The binder, an antibody Fv, covered a largely helical surface of the ribonuclease VapC from an Actinomycetes bacterium. Aromatic and aliphatic side chains lay there among charged residues and short loops.

Target sequence: MKGLVLDASLALEWFSDAASPASLAKRALLDEHVVLVPHLWRFEVMNAVTVWLRRGAVTQAHASWLLTELLSLPFAVVEEGDPEAILGLAHEHRLTACDAAYLHVAMMSGEPLATLDRALHKAAIAVGVTCL

Starting design: VH: EVQLQQSGPELVKPGASVKMSCKASGYDFTFRFMHWVKQKPGQGLEWIGFIFPFRGKAKYNEKFKGKATLTSDKSSSTAYMELSSLTSKDSAVYYCARSLDIGFALAYWGQGTTLTVSS VL: DVLMTQTPLSLPVSLGDQASISCRSSQSLVNNYGNNFLEWYLQKPGQSPKLLIYKASNRASGVPDRFSGSGSGTDFTLKISRVEAEDLGVYYCFQTYHFPLTFGGGTKLEIK

Predicted starting complex, target first:
Amino acid sequence: MKGLVLDASLALEWFSDAASPASLAKRALLDEHVVLVPHLWRFEVMNAVTVWLRRGAVTQAHASWLLTELLSLPFAVVEEGDPEAILGLAHEHRLTACDAAYLHVAMMSGEPLATLDRALHKAAIAVGVTCL
Amino acid sequence: EVQLQQSGPELVKPGASVKMSCKASGYDFTFRFMHWVKQKPGQGLEWIGFIFPFRGKAKYNEKFKGKATLTSDKSSSTAYMELSSLTSKDSAVYYCARSLDIGFALAYWGQGTTLTVSS
Amino acid sequence: DVLMTQTPLSLPVSLGDQASISCRSSQSLVNNYGNNFLEWYLQKPGQSPKLLIYKASNRASGVPDRFSGSGSGTDFTLKISRVEAEDLGVYYCFQTYHFPLTFGGGTKLEIK
Repeated sequence: MKGLVLDASLALEWFSDAASPASLAKRALLDEHVVLVPHLWRFEVMNAVTVWLRRGAVTQAHASWLLTELLSLPFAVVEEGDPEAILGLAHEHRLTACDAAYLHVAMMSGEPLATLDRALHKAAIAVGVTCL
Repeated sequence: EVQLQQSGPELVKPGASVKMSCKASGYDFTFRFMHWVKQKPGQGLEWIGFIFPFRGKAKYNEKFKGKATLTSDKSSSTAYMELSSLTSKDSAVYYCARSLDIGFALAYWGQGTTLTVSS
Repeated sequence: DVLMTQTPLSLPVSLGDQASISCRSSQSLVNNYGNNFLEWYLQKPGQSPKLLIYKASNRASGVPDRFSGSGSGTDFTLKISRVEAEDLGVYYCFQTYHFPLTFGGGTKLEIK
């Protein structure tokens, strides 16, 4: 089965009523790929749930259910790699370090990247990573 | 547009079981809570529980544990509720309802399934 | 279980009147961020319930601005500034903060 690096923001968008048709269509990639994510994935999920709590979208008990479901996704958690390489990607392509970590995982693994973030998409093209 | 289409009325005898359905369309069924609500004739509303279709986990009001079983089928975007060991007290209209976004505000409701338990 | 007490049970009105419906919870419904997990629904005869208000004061999509919700913690109010014929039915409050989720007993809005 082919690998795929999945941008957390894309996966988290699936929970929104405002999710675009393009975003929802990419959910099918989970059926065809082994999903790779950096360790920071856990913290991005926790942060999203924290934001939902602050906005009153969910209660604490609610959030516990969602956190469990999201962290139970069958994703392979992989090492991000060299911090200096990630810093260089972030600086060169004007990415956050978090976005650069996803890009770096895609570069190291040789797997494509799924994202709808324009900056991350552009950076992926520039470094020869296929975007799905 | 979000639509929840429930199965038709059921007339059953005491002691039997019934399985009713709620077919969803117009949204991603996998990542939304689906709730079930009971309304006895001329009475108020009572929350039965919810299911989160992604892994099919359900949470029940304790009053309905052992009575109701919630399941879902992601491939058909359909939620199911099975009621067992039926008695006349189970005669009611049963609604499925989808939460607003990721919360528990019940923004979308099915048309209801009327269950009559009669000897 | 959180007990949700609605008053009055029946509210006779004339069209154009202001209506006010109260909902009291046996436990607080406000979180540490000031969000109240209280909804209001209207059920018209022969129809499914319809969401009117969520988080105590936010109108759901398509709900007229003559509906307003207020309150915090344990005491909540739904107001209808000018009752129209389409507003008649049974109003329910619903709390989503504590399991099990619980509805109020209902308030029937009806013509005098």

Nothing was measured in a lab: every structure was modelled, and every effect was judged by computation. Binder residues carry VH or VL and are numbered sequentially along each chain; all others belong to the target. Each round began from the best design so far, the incumbent.

## Round 1: VH F52H and L100I

VH F52H and L100I were swapped in together, and predicted binding worsened sharply. VH F52 had rested against F15, L66 and E69, while VH L100 only grazed D17. The variant could not be placed reliably. A polar histidine may have suited that greasy patch poorly, but neither swap was isolated.

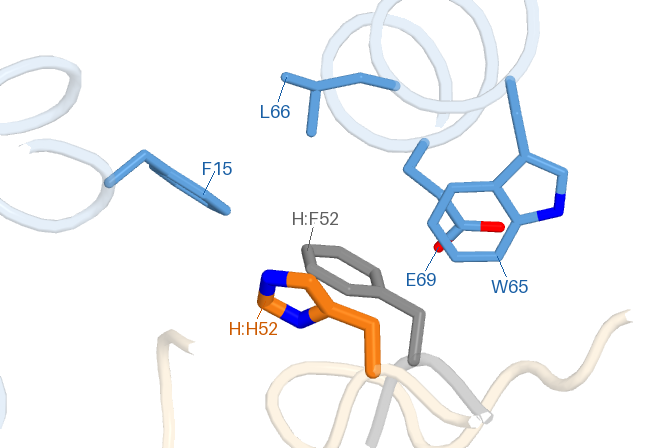
VH F52H beside target F15, W65, L66 and E69, with the old side chain gray, the new one orange and target residues blue. The close-ups each come from a single predicted structure, whose polar contacts are dashed; the description keeps to bonds found in a majority of the models.

## Round 2: VL Y97Q

VL Y97Q pushed predicted binding upward and entered the incumbent. The tyrosine had leaned on T59; the slimmer glutamine only brushed T59, Q60 and A61. Elsewhere, VH F52 reached W65 and VH F104 reached T59, while other contacts lapsed. Removing the ring perhaps let neighbouring loops settle better.

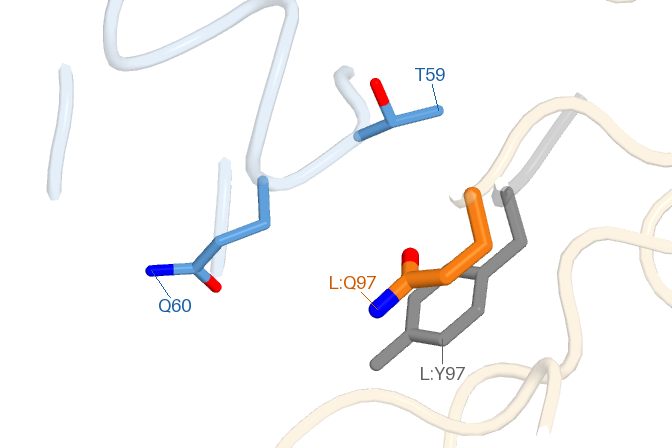
VL Y97Q with target T59 and Q60.

## Round 3: VH R98A

The VH R98A swap compromised predicted affinity, so the incumbent stayed. The arginine had formed a salt bridge with D17, whereas alanine made no lasting contact. VH R32 also lost its bridge to D17, suggesting that this acidic residue needed positive partners, especially with VH D101 nearby.

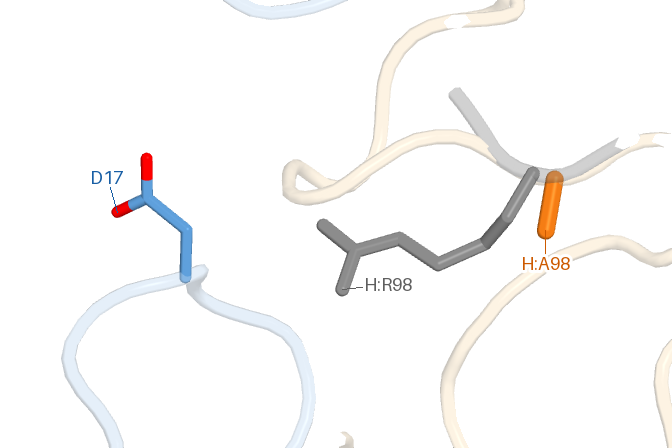
VH R98A with target D17.

## Round 4: VH K57R and A58T

The variant with VH K57R and A58T was a keeper, predicted to bind better. VH R57 retained the lysine's contact with W65 and added a salt bridge to E69. VH T58 skimmed W65, where alanine had made no consistent contact. Arginine's flat, charged tip plausibly suited an aromatic ring beside an acid, though the credit belonged to the pair.

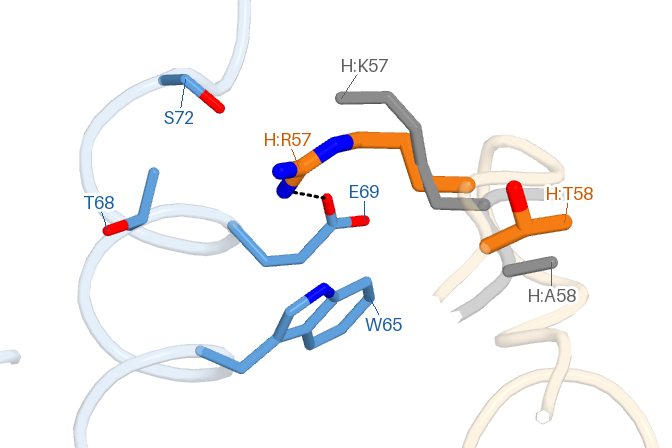
VH K57R and A58T with target W65, T68, E69 and S72.

## Round 5: VH R55N and VL K55I

Introduced together, VH R55N and VL K55I gave a much lower predicted affinity and were discarded. VH R55 had bridged to E69, hydrogen-bonded to S72 and lain against L73; VL K55 had bonded to the G56 backbone. No trustworthy complex emerged. Asparagine is short and neutral, and isoleucine's side chain cannot hydrogen-bond, so either might have been responsible.

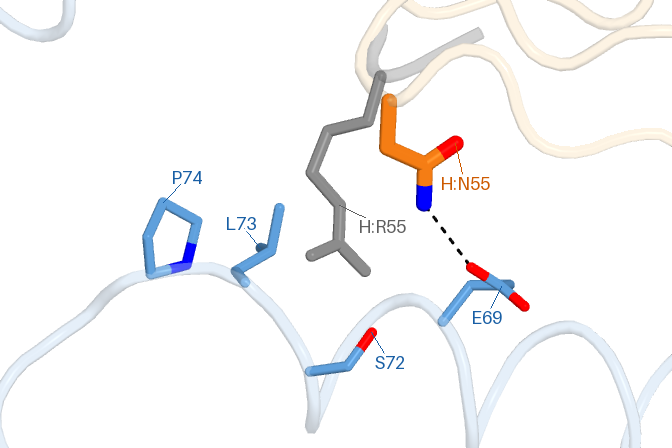
VH R55N with target E69, S72, L73 and P74.

## Round 6: VH F104L and VL N35Y

With VH F104L and VL N35Y, affinity was expected to increase, and both were carried forward. VH L104 touched A57 and V58, where phenylalanine had met only A57. VL N35 had hovered near L53 through G56; tyrosine lay against R55 and G56 and hydrogen-bonded to the R54 and R55 backbone. Either swap, or both, may have improved the fit around this loop.

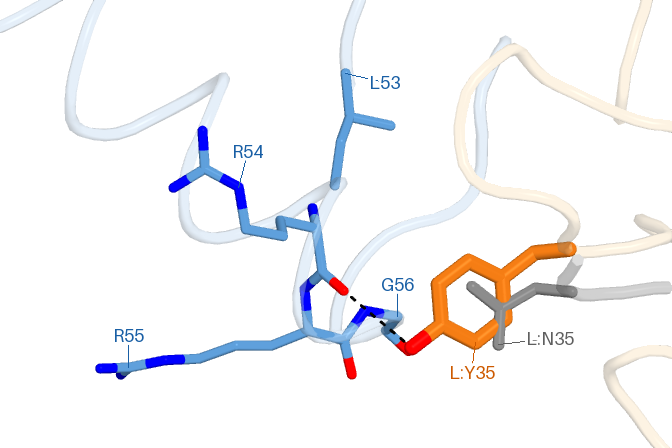
VL N35Y with target L53, R54, R55 and G56.

## Round 7: VH I102V and VL Q97Y

When VH I102V was paired with VL Q97Y, modelled binding fell steeply, and the incumbent stood. Valine kept the isoleucine's contacts with F15, W52 and V58 and added a backbone bond to H62. VL Y97 met T59, whereas glutamine had by then settled against Q60. VH H35 and VH F50 lost hold of H62. The restored tyrosine was a suspect, given round 2, but the smaller valine could also have contributed.

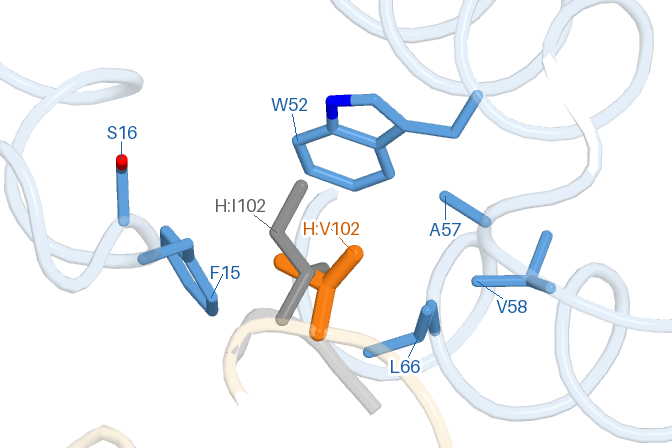
VH I102V with target F15, S16, W52, A57, V58 and L66.

## Round 8: VL N31L and F37Q

VL N31L and F37Q drove predicted binding far downward and were set aside. VL N31 had lightly touched L53 and Q60, while VL F37 covered V58, T59 and Q60. The new design had no dependable binding position. Losing the broad aromatic face seemed the likelier cause, although the swaps were not separated.

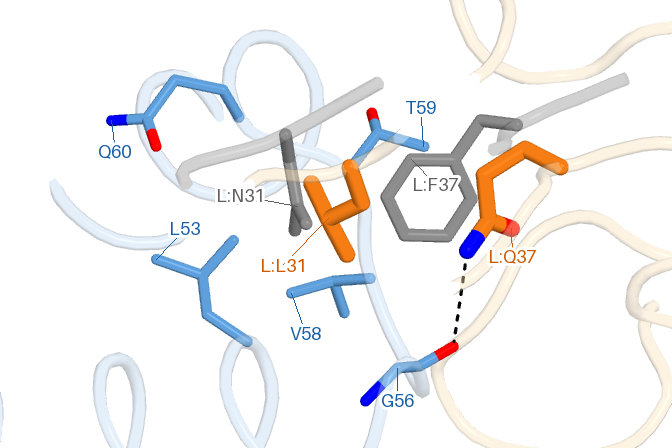
VL F37Q and N31L with target L53, G56, V58, T59 and Q60.

## Round 9: VH F33Y

The VH F33Y swap severely weakened predicted affinity and was not kept. Phenylalanine had nestled against H62, W65 and L66. Tyrosine hydrogen-bonded to H62 and still met W65, but lost L66. VH H35 and VH F50 also parted from H62, and VH F52 from L66. The hydroxyl apparently disturbed a snug cluster, costing more than its new bond returned.

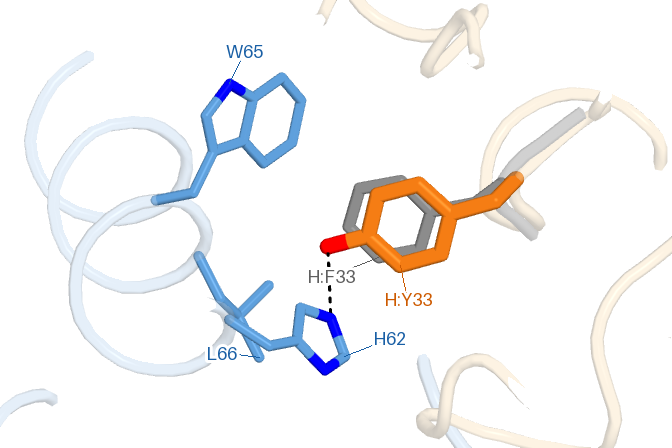
VH F33Y with target H62, W65 and L66.

## Round 10: VH I102P

The VH I102P variant was dropped, being predicted to bind far worse. Isoleucine had reached F15, W52 and V58; proline kept V58 and found L66, but left both aromatics. Its compact ring, which also constrains the backbone, probably filled this hydrophobic site less well.

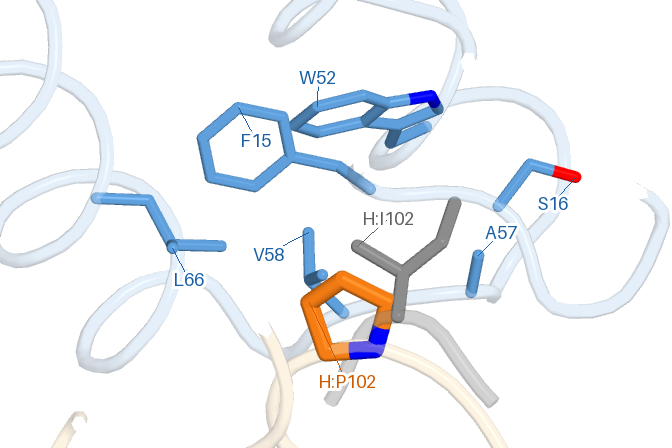
VH I102P with target F15, S16, W52, A57, V58 and L66.

## Round 11: VH F33Y and VL Q97Y

Combined in the binder, VH F33Y and VL Q97Y greatly reduced computed affinity, leaving the incumbent in place. VH Y33 again gained a bond to H62 and lost L66. VL Y97 exchanged glutamine's Q60 contact for packing and a backbone bond at T59, while VH R32 lost bonds to the W14 and F15 backbone. The returning tyrosine evidently did not rescue VH F33Y.

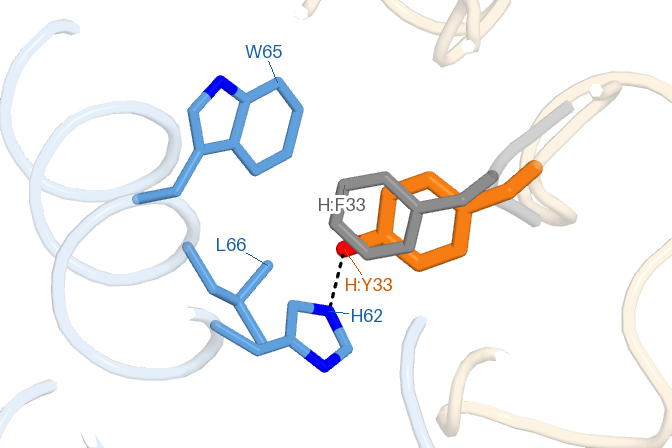
VH F33Y with target H62, W65 and L66.

## Round 12: VH G103S

With VH G103S, affinity was predicted to decrease, and the swap was rejected. The glycine backbone had hydrogen-bonded to T59 and H62; serine merely brushed A57 and H62. VH H35 and VH F50 lost H62 too. Even a small side chain seemed to prevent the loop's close approach.

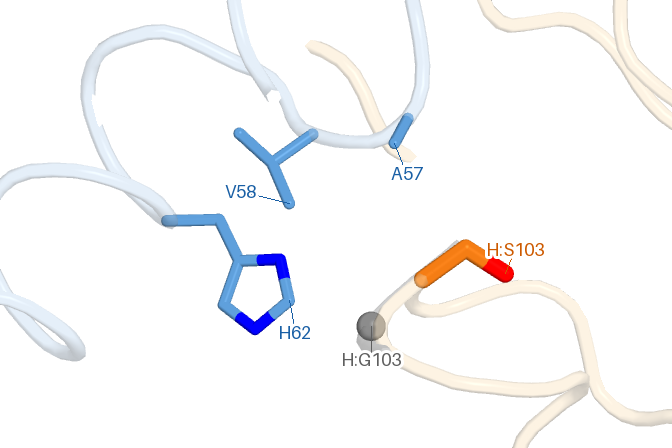
VH G103S with target A57, V58 and H62.

## Round 13: VH F33Y and G103S

VH F33Y and G103S were tried jointly: predicted binding worsened greatly, and the incumbent remained. The tyrosine bonded to H62 but gave up L66, and serine lacked glycine's backbone bonds to T59 and H62. Each had been unfavorable alone, and neither appeared to compensate for the other.

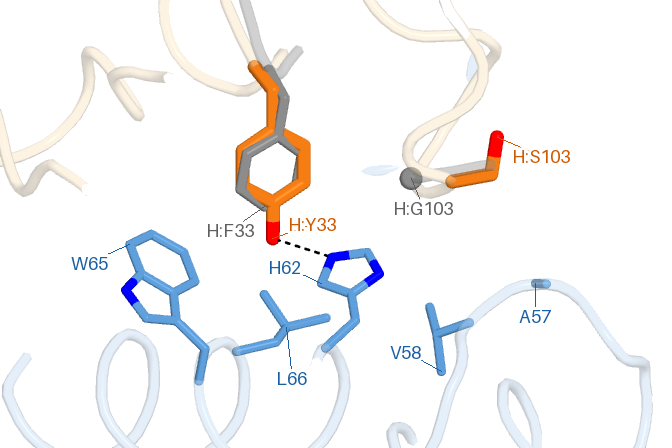
VH F33Y and G103S with target A57, V58, H62, W65 and L66.

## Round 14: VH F33Y and I102V

VH F33Y with I102V sent predicted binding sharply downward, and neither was retained. The original residues had together covered F15, W52, V58, H62, W65 and L66; the variant yielded no credible arrangement. VH F33Y had been very costly alone, so valine's share remained unknown.

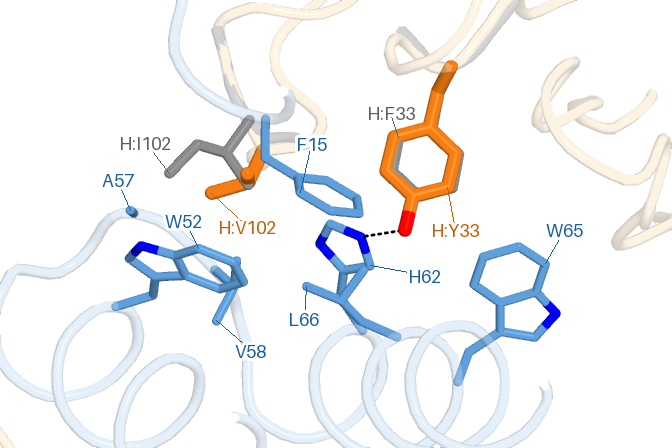
VH I102V and F33Y with target F15, W52, A57, V58, H62, W65 and L66.

## The best design and its interface

The round 6 incumbent was best overall, carrying VH K57R, A58T and F104L with VL N35Y and Y97Q. It was predicted to bind far better than the start, with a confidently modelled interface.

Final design: VH: EVQLQQSGPELVKPGASVKMSCKASGYDFTFRFMHWVKQKPGQGLEWIGFIFPFRGRTKYNEKFKGKATLTSDKSSSTAYMELSSLTSKDSAVYYCARSLDIGLALAYWGQGTTLTVSS VL: DVLMTQTPLSLPVSLGDQASISCRSSQSLVNNYGYNFLEWYLQKPGQSPKLLIYKASNRASGVPDRFSGSGSGTDFTLKISRVEAEDLGVYYCFQTQHFPLTFGGGTKLEIK

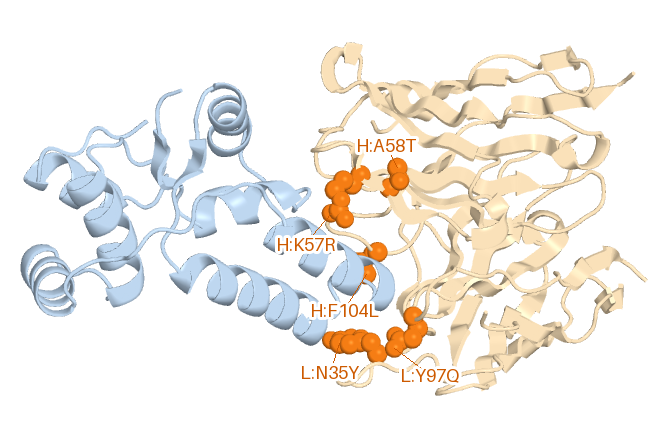
The whole final complex, with the target pale blue, the binder pale orange and side chains that differ from the start as orange spheres.

The predictions favored a hydrophobic core: phenylalanine at VH 33 against H62, W65 and L66, isoleucine at VH 102 against F15, W52 and V58, and glycine at VH 103 for backbone bonds. Around it, they favored arginine at VH 98 facing D17 and glutamine over tyrosine at VL 97.

Support from paired swaps was less certain. It pointed to arginines at VH 55 and 57 for E69, phenylalanines at VH 52 and VL 37, and leucine at VH 104 with tyrosine at VL 35 along the stretch from R54 to V58. The clearest things to avoid were a hydroxyl on VH F33, proline at VH 102, serine at VH 103 and loss of the positive charge at VH 98.